# Fitting a minibinder to the strands and loops of GldH

The binder covers a patch of GldH where strands, presenting mostly polar and acidic side chains, meet loops carrying aromatic, aliphatic and basic ones. GldH is a gliding motility lipoprotein from unclassified Bacteroidota, and the binder is a helical chain of 64 residues.

Target: MKNSVGLFLLIGLLAVACNRNEPISQFHTFPNATWARFENLDFEFPVEDIEKGYDFTIILKHTAKFPADALSINVVMNTPGGEERIRDHNLFLKDRDGVFIGYETDGIFNRTIKLREGMKFQEPGLVKFDIENLMTKYYTPGIIEIGIVMEVAEE

Starting binder: PTEKQLRQAARIALHSERSGDMSAEEAFYEIFFDDDIEEEFDGDEEEYWEIVQEIIEEIEEAEQ

Backbone model:
């Protein structure tokens, strides 16, 4: 017989066991490692301690099928206080010699790109990120995963 | 196309021009005639370009 009570208790315990200094990550995995133009990404991060600074980092996994030197994206950040910050980024995946940057494991390249360092917030709440694809072709092949990591900044 | 999609097209076009890739107009027509999209947009491509131009101006004004 299935025991539904045990499953619910496990979920509840995970929600209570938050470590305030532990990094929080969210990510999106693209079907067939392909980012369709209008597959927009939304990420949310809870900020509870406004006395701390926070770092935000993009994590990107891609293959050698990526067809350009850079992945172009628009990032919109909305703070709990209602401030909106908008910036375009060119995430270079190849160096000056056209060689993909970073260590490859089983055909997968991993990139880490800093968005913000030591950011402080005026009030607690959700920090929201919206990411849009800015490549001119409808399909961007070779993009496996995009995520954001929030962590407490070091002093 | 939806208003959100047209706004994204405007961002793509403006970003292409700022990056030195192609002009915003060239980028828009590249987007509009993408081989991976077999759907024809309702209306004239010049009409959609006029809408996208207005959105680009809004984006640029918001940056002032």
């Amino acid at each position: 017989m299935k025991n539904s009570v045990g499953l619910f208790l496990l979920i509840g315990l995970l929600a209570v066991a938050c470590n305030r200094n532990e990094p929080i990550s969210q990510f999106h995995t693209f079907p067939n490692a392909t980012w369709a133009r209008f597959e927009n990404l939304d990420f949310e991060f809870p900020v509870e301690d406004i006395e701390k600074g926070y770092d935000f980092t993009i994590i990107l996994k891609h293959t050698a099928k990526f067809p350009a030197d850079a992945l172009s994206i628009n990032v919109v950040m909305n703070t709990p206080g209602g401030e909106e910050r908008i910036r375009d980024h060119n995430l270079f995946l190849k160096d000056r010699d056209g060689v993909f940057i970073g260590y490859e494991t089983d055909g997968i390249f991993n990139r880490t790109i800093k968005l913000r360092e030591g950011m402080k917030f005026q009030e607690p709440g959700l920090v929201k990120f919206d990411i849009e694809n800015l490549m001119t072709k409808y399909y961007t092949p070779g993009i496996i995963e995009i995520g954001i990591v929030m962590e407490v900044a070091e002093e | 196309p939806t208003e959100k999609q047209l706004r994204q097209a405007a961002r793509i076009a403006l970003h292409s021009e700022r990056s030195g890739d192609m002009s915003a107009e060239e980028a828009f027509y590249e987007i509009f005639f993408d081989d991976d999209i077999e759907e024809e947009f309702d209306g004239d491509e010049e009409e959609y370009w006029e809408i996208v131009q207005e959105i680009i101006e809004e984006i640029e004004e918001a940056e002032q």

All structures and outcomes here are computed, not measured. Each mutant changes the binder and is compared with the running best, which it replaces only if predicted to bind better.

## 1. Ser16Ala

Would we expect Ser16Ala to bind less well than the starting design? No, comparable binding is expected. Ser16, in the first helix, has no steady target contact, and alanine only grazes target Thr136, so the hydroxyl seems dispensable.

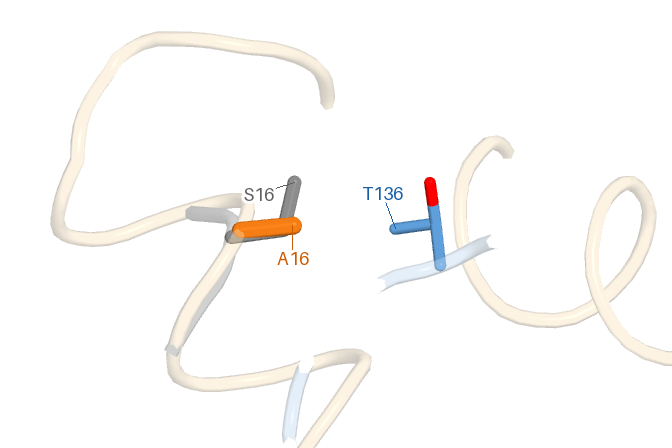
Ser16Ala near Thr136, with the old side chain gray, the new one orange and target residues blue. Dashes in these pictures mark polar contacts in a single prediction; some don't hold up in repeat predictions, and the text doesn't count them.

## 2. Ile12Val

How does Ile12Val compare with the running best? It is predicted to bind more weakly. From the first helix, Ile12 rests against target Arg37, Leu134 and Thr136. Valine, a carbon shorter, loses Arg37, suggesting that this spot needs isoleucine's reach.

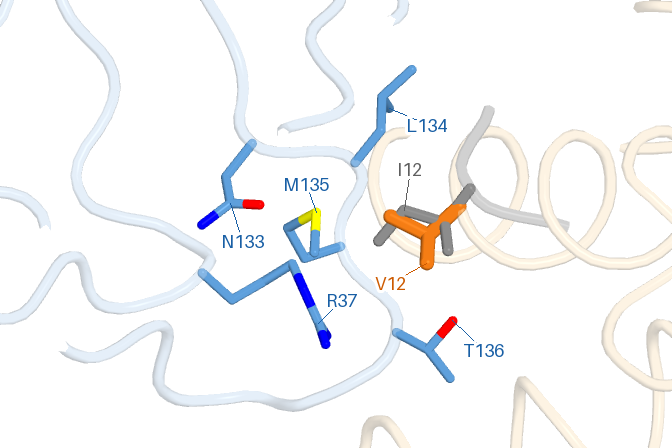
Ile12Val with target Arg37, Asn133, Leu134, Met135 and Thr136.

## 3. Ile37Val

Can Ile37Val out-bind the running best? Yes, the prediction says it can, and valine is carried forward. Both side chains at this binder loop position lie against target Tyr138, so the contacts leave the gain unexplained.

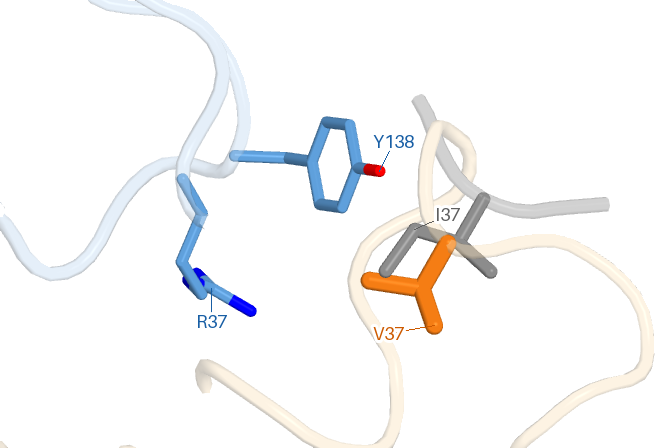
Ile37Val with target Arg37 and Tyr138.

## 4. His15Ile/Asp34Trp

Should we anticipate weaker binding from His15Ile/Asp34Trp? Yes, much weaker binding is anticipated. His15, in the first helix, hydrogen-bonds to target Ser72, Asp88 and Asn90; nonpolar isoleucine cannot, and only packs against Leu134. In the binder's loop, tryptophan loses Asp34's hydrogen bond to the backbone of target Tyr138. Either change could be responsible.

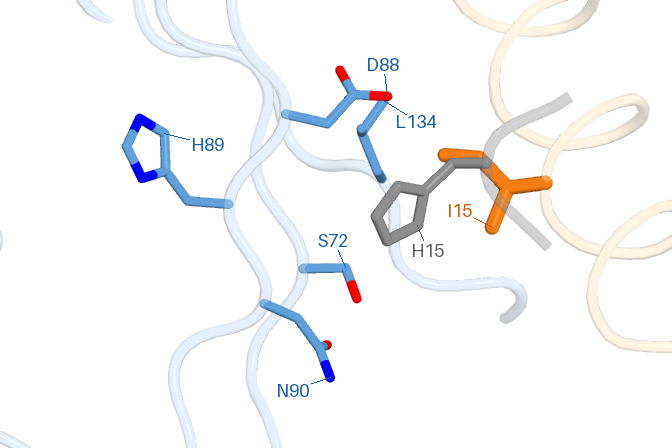
His15Ile with target Ser72, Asp88, His89, Asn90 and Leu134.

## 5. His15Asn/Tyr48Met

What happens to binding with His15Asn/Tyr48Met? It is predicted to weaken. Asn15 is polar, yet merely brushes target Ser72, Asn90 and Leu134, and binder Arg11 loses its salt bridge to target Glu132. Position 48, in the third helix, has no steady target contact either way, though that does not rule out a contribution.

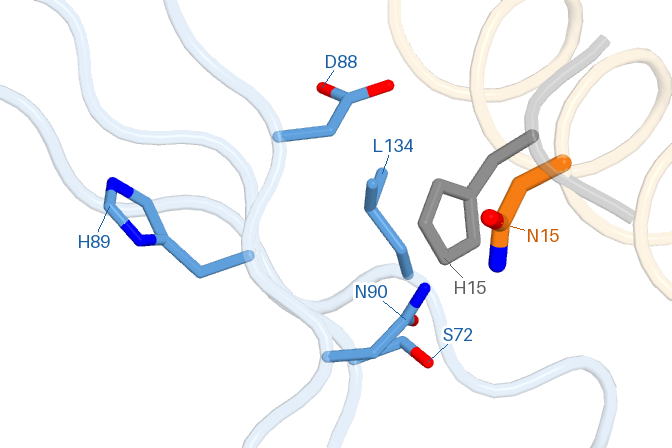
His15Asn with target Ser72, Asp88, His89, Asn90 and Leu134.

## 6. His15Asn/Ser16Ala

Can His15Asn/Ser16Ala beat the running best? No, the model has them about level. Here Asn15 hydrogen-bonds to target Ser72 and Asn90 and packs against Leu134, while Ala16 grazes Thr136. Keeping part of histidine's network may suffice in this pairing, although Arg11's salt bridge is again lost.

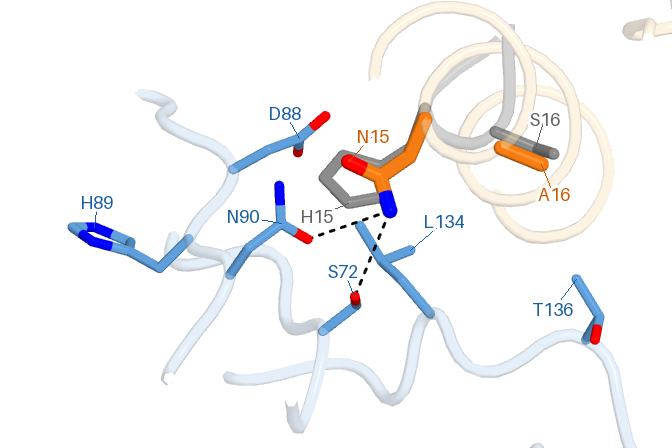
His15Asn/Ser16Ala with target Ser72, Asp88, His89, Asn90, Leu134 and Thr136.

## 7. His15Asn

Would we expect His15Asn alone to bind less well? Yes, weaker binding is expected. Asparagine keeps target Asn90 and Leu134 but misses Ser72 and Asp88, and Arg11's salt bridge disappears. Its contacts shift from mutant to mutant, suggesting that the shorter amide is an unreliable substitute for histidine's ring.

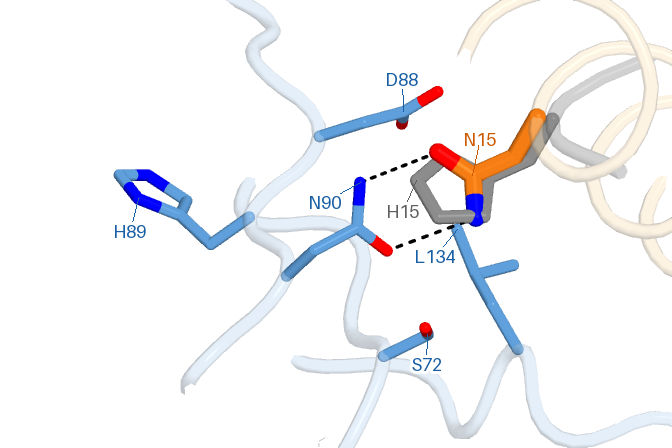
His15Asn with target Ser72, Asp88, His89, Asn90 and Leu134.

## 8. Arg11Lys

How does Arg11Lys bind relative to the running best? More tightly, by prediction, so lysine joins Val37. This first-helix position keeps its salt bridge to target Glu132 but stops packing against Asn74 and Leu134. Meanwhile binder Lys4 meets target Phe38, and binder Ile31 meets target Thr136. Perhaps the slimmer cation lets the binder settle differently.

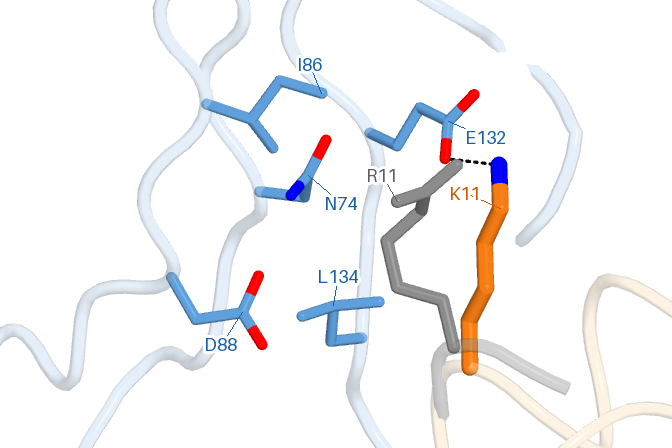
Arg11Lys with target Asn74, Ile86, Asp88, Glu132 and Leu134.

## 9. Gln8Asp/His15Glu

Can Gln8Asp/His15Glu outdo the running best? No, it is predicted to fall far short, and the model cannot place it confidently. Gln8, in the first helix, had packed against target Arg37 and Phe38 and hydrogen-bonded to Asn133's backbone. Aspartate is shorter and lacks the amide donor, while Glu15 would bring negative charge toward target Asp88. Both are plausible causes.

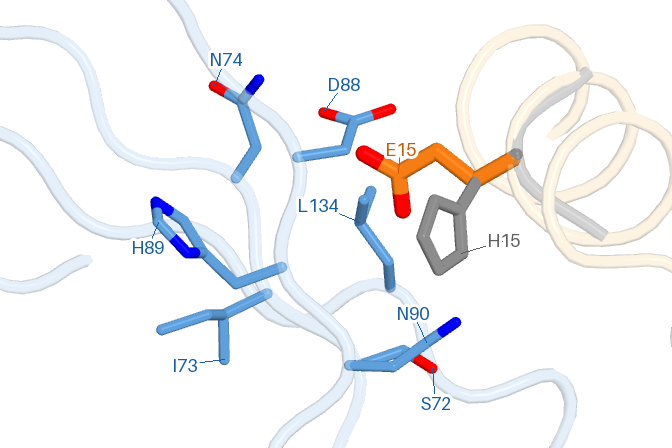
His15Glu, laid onto the earlier design's pose, with target residues including Ser72, Asp88 and Asn90.

## 10. Ser16Ala

Should Ser16Ala weaken binding now that Lys11 and Val37 are present? No, similar binding is anticipated. Neither serine nor alanine steadily touches the target, consistent with a position that tolerates either.

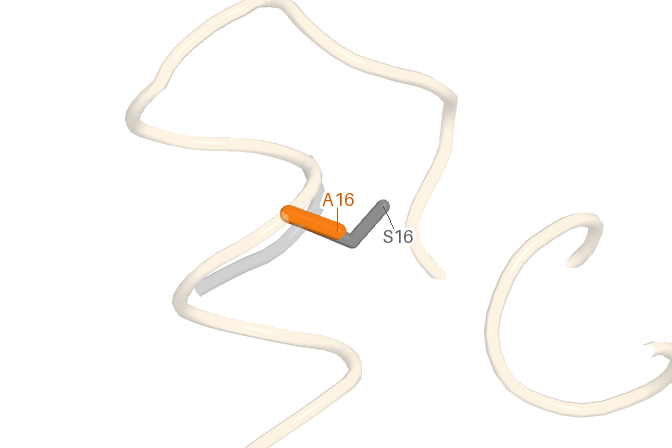
Ser16Ala, with no target residue close enough to draw.

## 11. Tyr48Met

How does Tyr48Met fare alone? Its predicted binding is far weaker. Neither side chain steadily contacts the target, yet binder Lys4 loses target Phe38 and binder His15 stops packing against target Asp88. The aromatic ring may support the binder's fold, but the contacts cannot establish that.

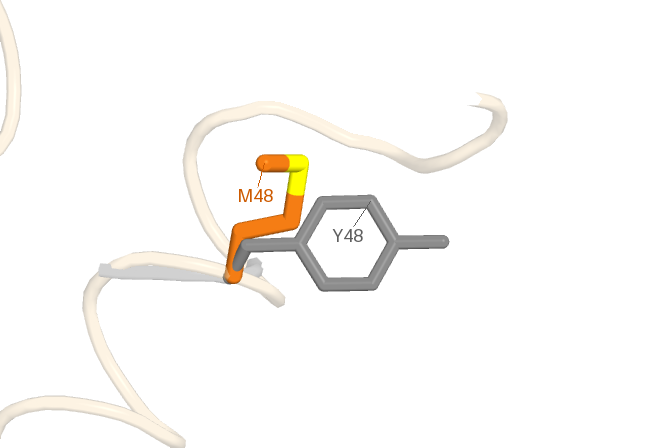
Tyr48Met, with the old binder laid onto the new pose and no target residue close enough to draw.

## 12. Ile31Leu

Can Ile31Leu out-bind the running best? No, it falls far short in the model. Ile31, in the second helix, packs against target Thr136, whereas leucine only skims Thr136 and Arg37. The two are isomers, so the position of the branch probably matters.

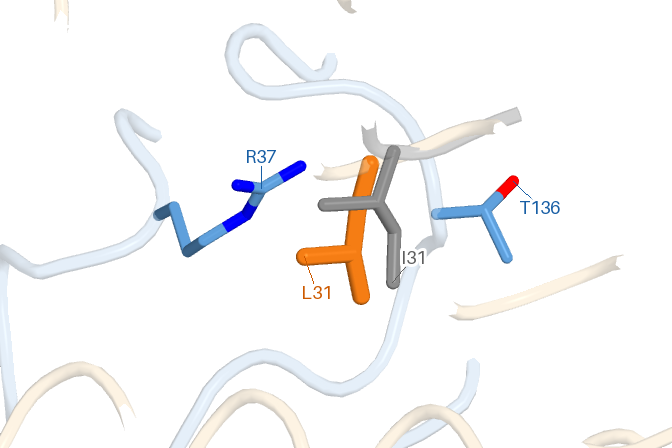
Ile31Leu with target Arg37 and Thr136.

## 13. Lys11Arg/Ile12Ala

Would we expect Lys11Arg/Ile12Ala to bind less well? Yes, far weaker binding is expected. Arginine retains the bridge to target Glu132 and regains Asn74, but alanine keeps only Leu134, giving up Arg37, Met135 and Thr136. Arginine at 11 and a shorter side chain at 12 were each disfavored earlier, so both may contribute.

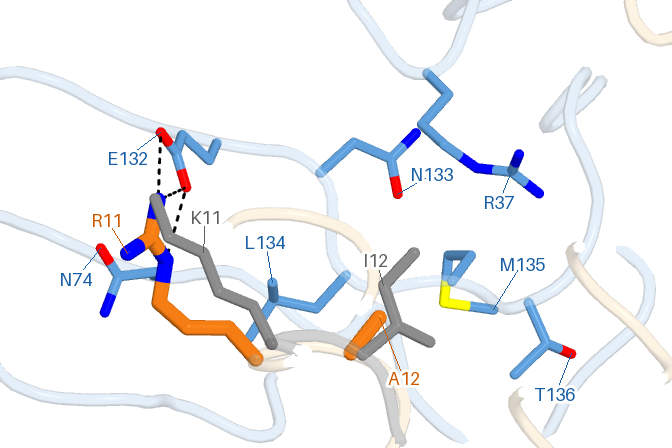
Lys11Arg/Ile12Ala with target residues including Arg37, Asn74, Glu132, Leu134 and Thr136.

## 14. Glu40Pro

What does Glu40Pro do to binding? The prediction is that it weakens it. Glu40, in the binder's loop, only brushes target Tyr138, and proline makes no steady contact. Binder Ile31 also loses target Thr136. Proline's constrained backbone may reshape the loop unfavorably.

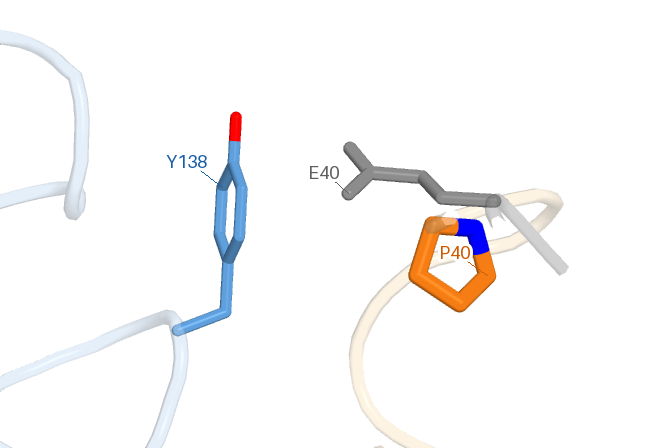
Glu40Pro with target Tyr138.

## 15. Ile55Leu

Can Ile55Leu beat the running best? No, it is predicted to fall short. Neither side chain at this third-helix position steadily touches the target, so the contacts offer no explanation. Altered packing within the binder is one possibility.

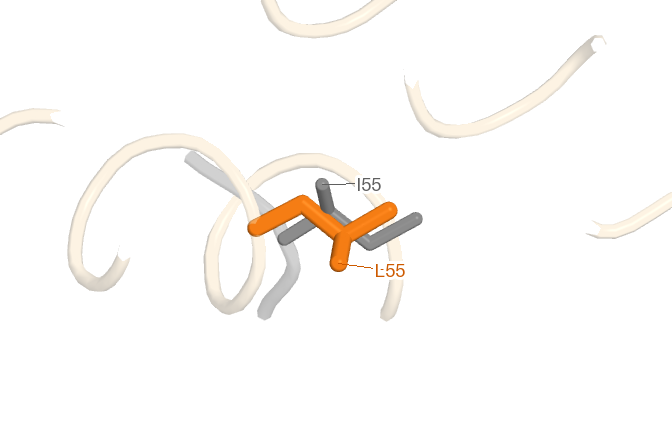
Ile55Leu, with no target residue close enough to draw.

## 16. Glu26Asp/Asp34Gly

Should we anticipate weaker binding from Glu26Asp/Asp34Gly? No, comparable binding is anticipated. Position 26, in the second helix, has no steady target contact either way. Glycine loses Asp34's hydrogen bond to the backbone of target Tyr138, while binder Gln8 gains hydrogen bonds to target Asn40 and Arg37's backbone. Asp34's bond thus seems dispensable in this pairing.

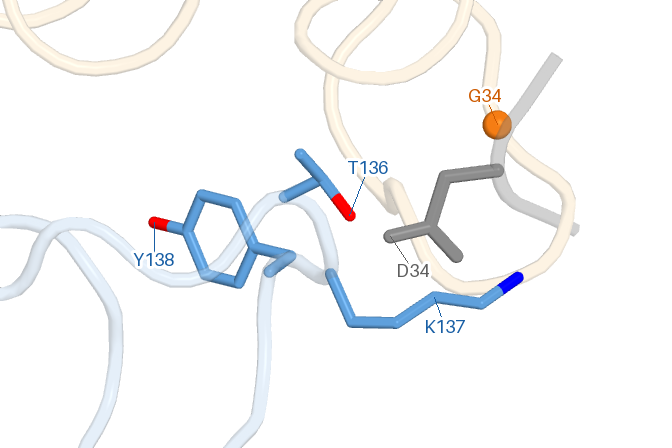
Asp34Gly with target Thr136, Lys137 and Tyr138.

## 17. Lys4Arg/Val37Gly

How does Lys4Arg/Val37Gly compare with the running best? It is predicted to bind more tightly, and both changes are kept. In the first helix, Arg4 gives up target Phe38 and just grazes Asn40. Gly37 scarcely touches target Tyr138, but binder Asp36 now packs against that tyrosine and binder Glu38 hydrogen-bonds to it. Glycine may free the loop to present its neighbors, though neither change is tested alone.

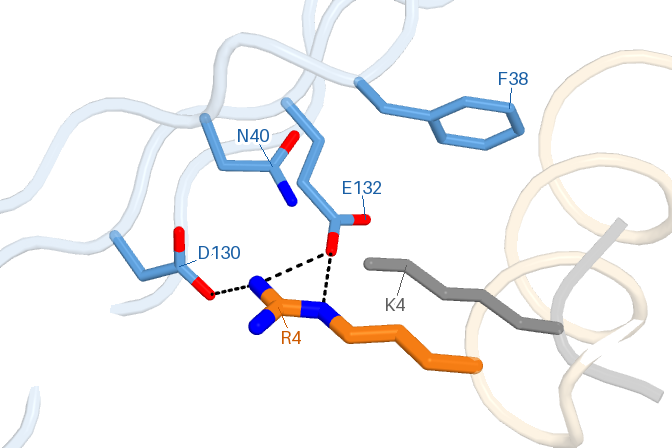
Lys4Arg with target Phe38, Asn40, Asp130 and Glu132.

## 18. Glu38Trp

Can Glu38Trp out-bind the running best? No, its computed binding is far weaker. Binder Glu38 both packs against and hydrogen-bonds to target Tyr138, while tryptophan finds no steady contact. Neighboring Glu39 also loses its salt bridge to target Arg37 and its packing against target Phe38, suggesting that the bulky ring disturbs the loop.

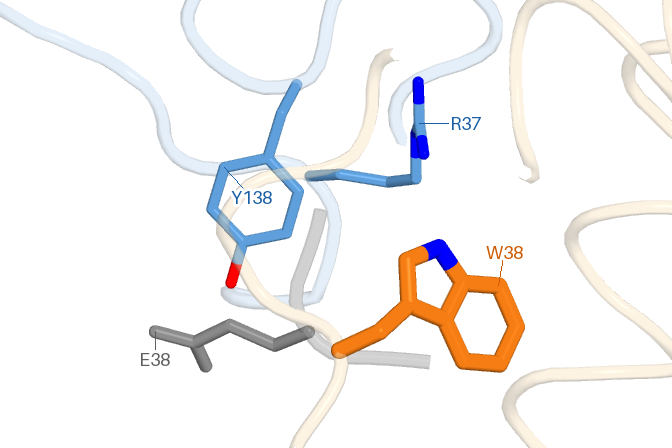
Glu38Trp with target Arg37 and Tyr138.

## What the target wants

The best design overall is the one from mutant 17, carrying Lys4Arg/Arg11Lys/Ile37Gly. Its modelled interface is confident, and its predicted binding is far better than that of the start.

Best design: PTERQLRQAAKIALHSERSGDMSAEEAFYEIFFDDDGEEEFDGDEEEYWEIVQEIIEEIEEAEQ

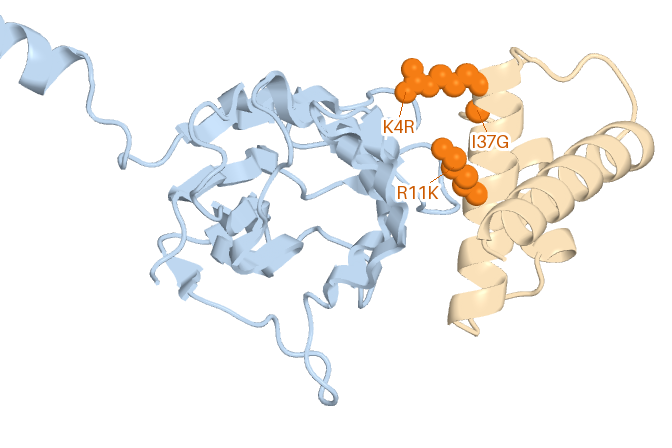
The whole final complex, with the target pale blue, the binder pale orange and side chains that differ from the start as orange spheres.

Along the binder's first helix, the predictions favor lysine at 11 to pair with target Glu132, isoleucine at 12 to cover target Arg37, Leu134 and Thr136, and histidine at 15 to meet target Ser72, Asp88 and Asn90. Gln8 offers an amide to the target's backbone, though it is never changed alone.

Further along the binder, they favor isoleucine at 31 and an acidic loop, with Glu38 engaging target Tyr138 and Glu39 pairing with target Arg37. Smaller residues appear to suit binder position 37: valine on its own, or glycine together with Arg4.

The predictions argue against shortening Ile12, placing leucine at 31, tryptophan at 38 or proline at 40, and making both 8 and 15 acidic. They also favor keeping Tyr48 and Ile55, which seem to matter without steadily touching the target.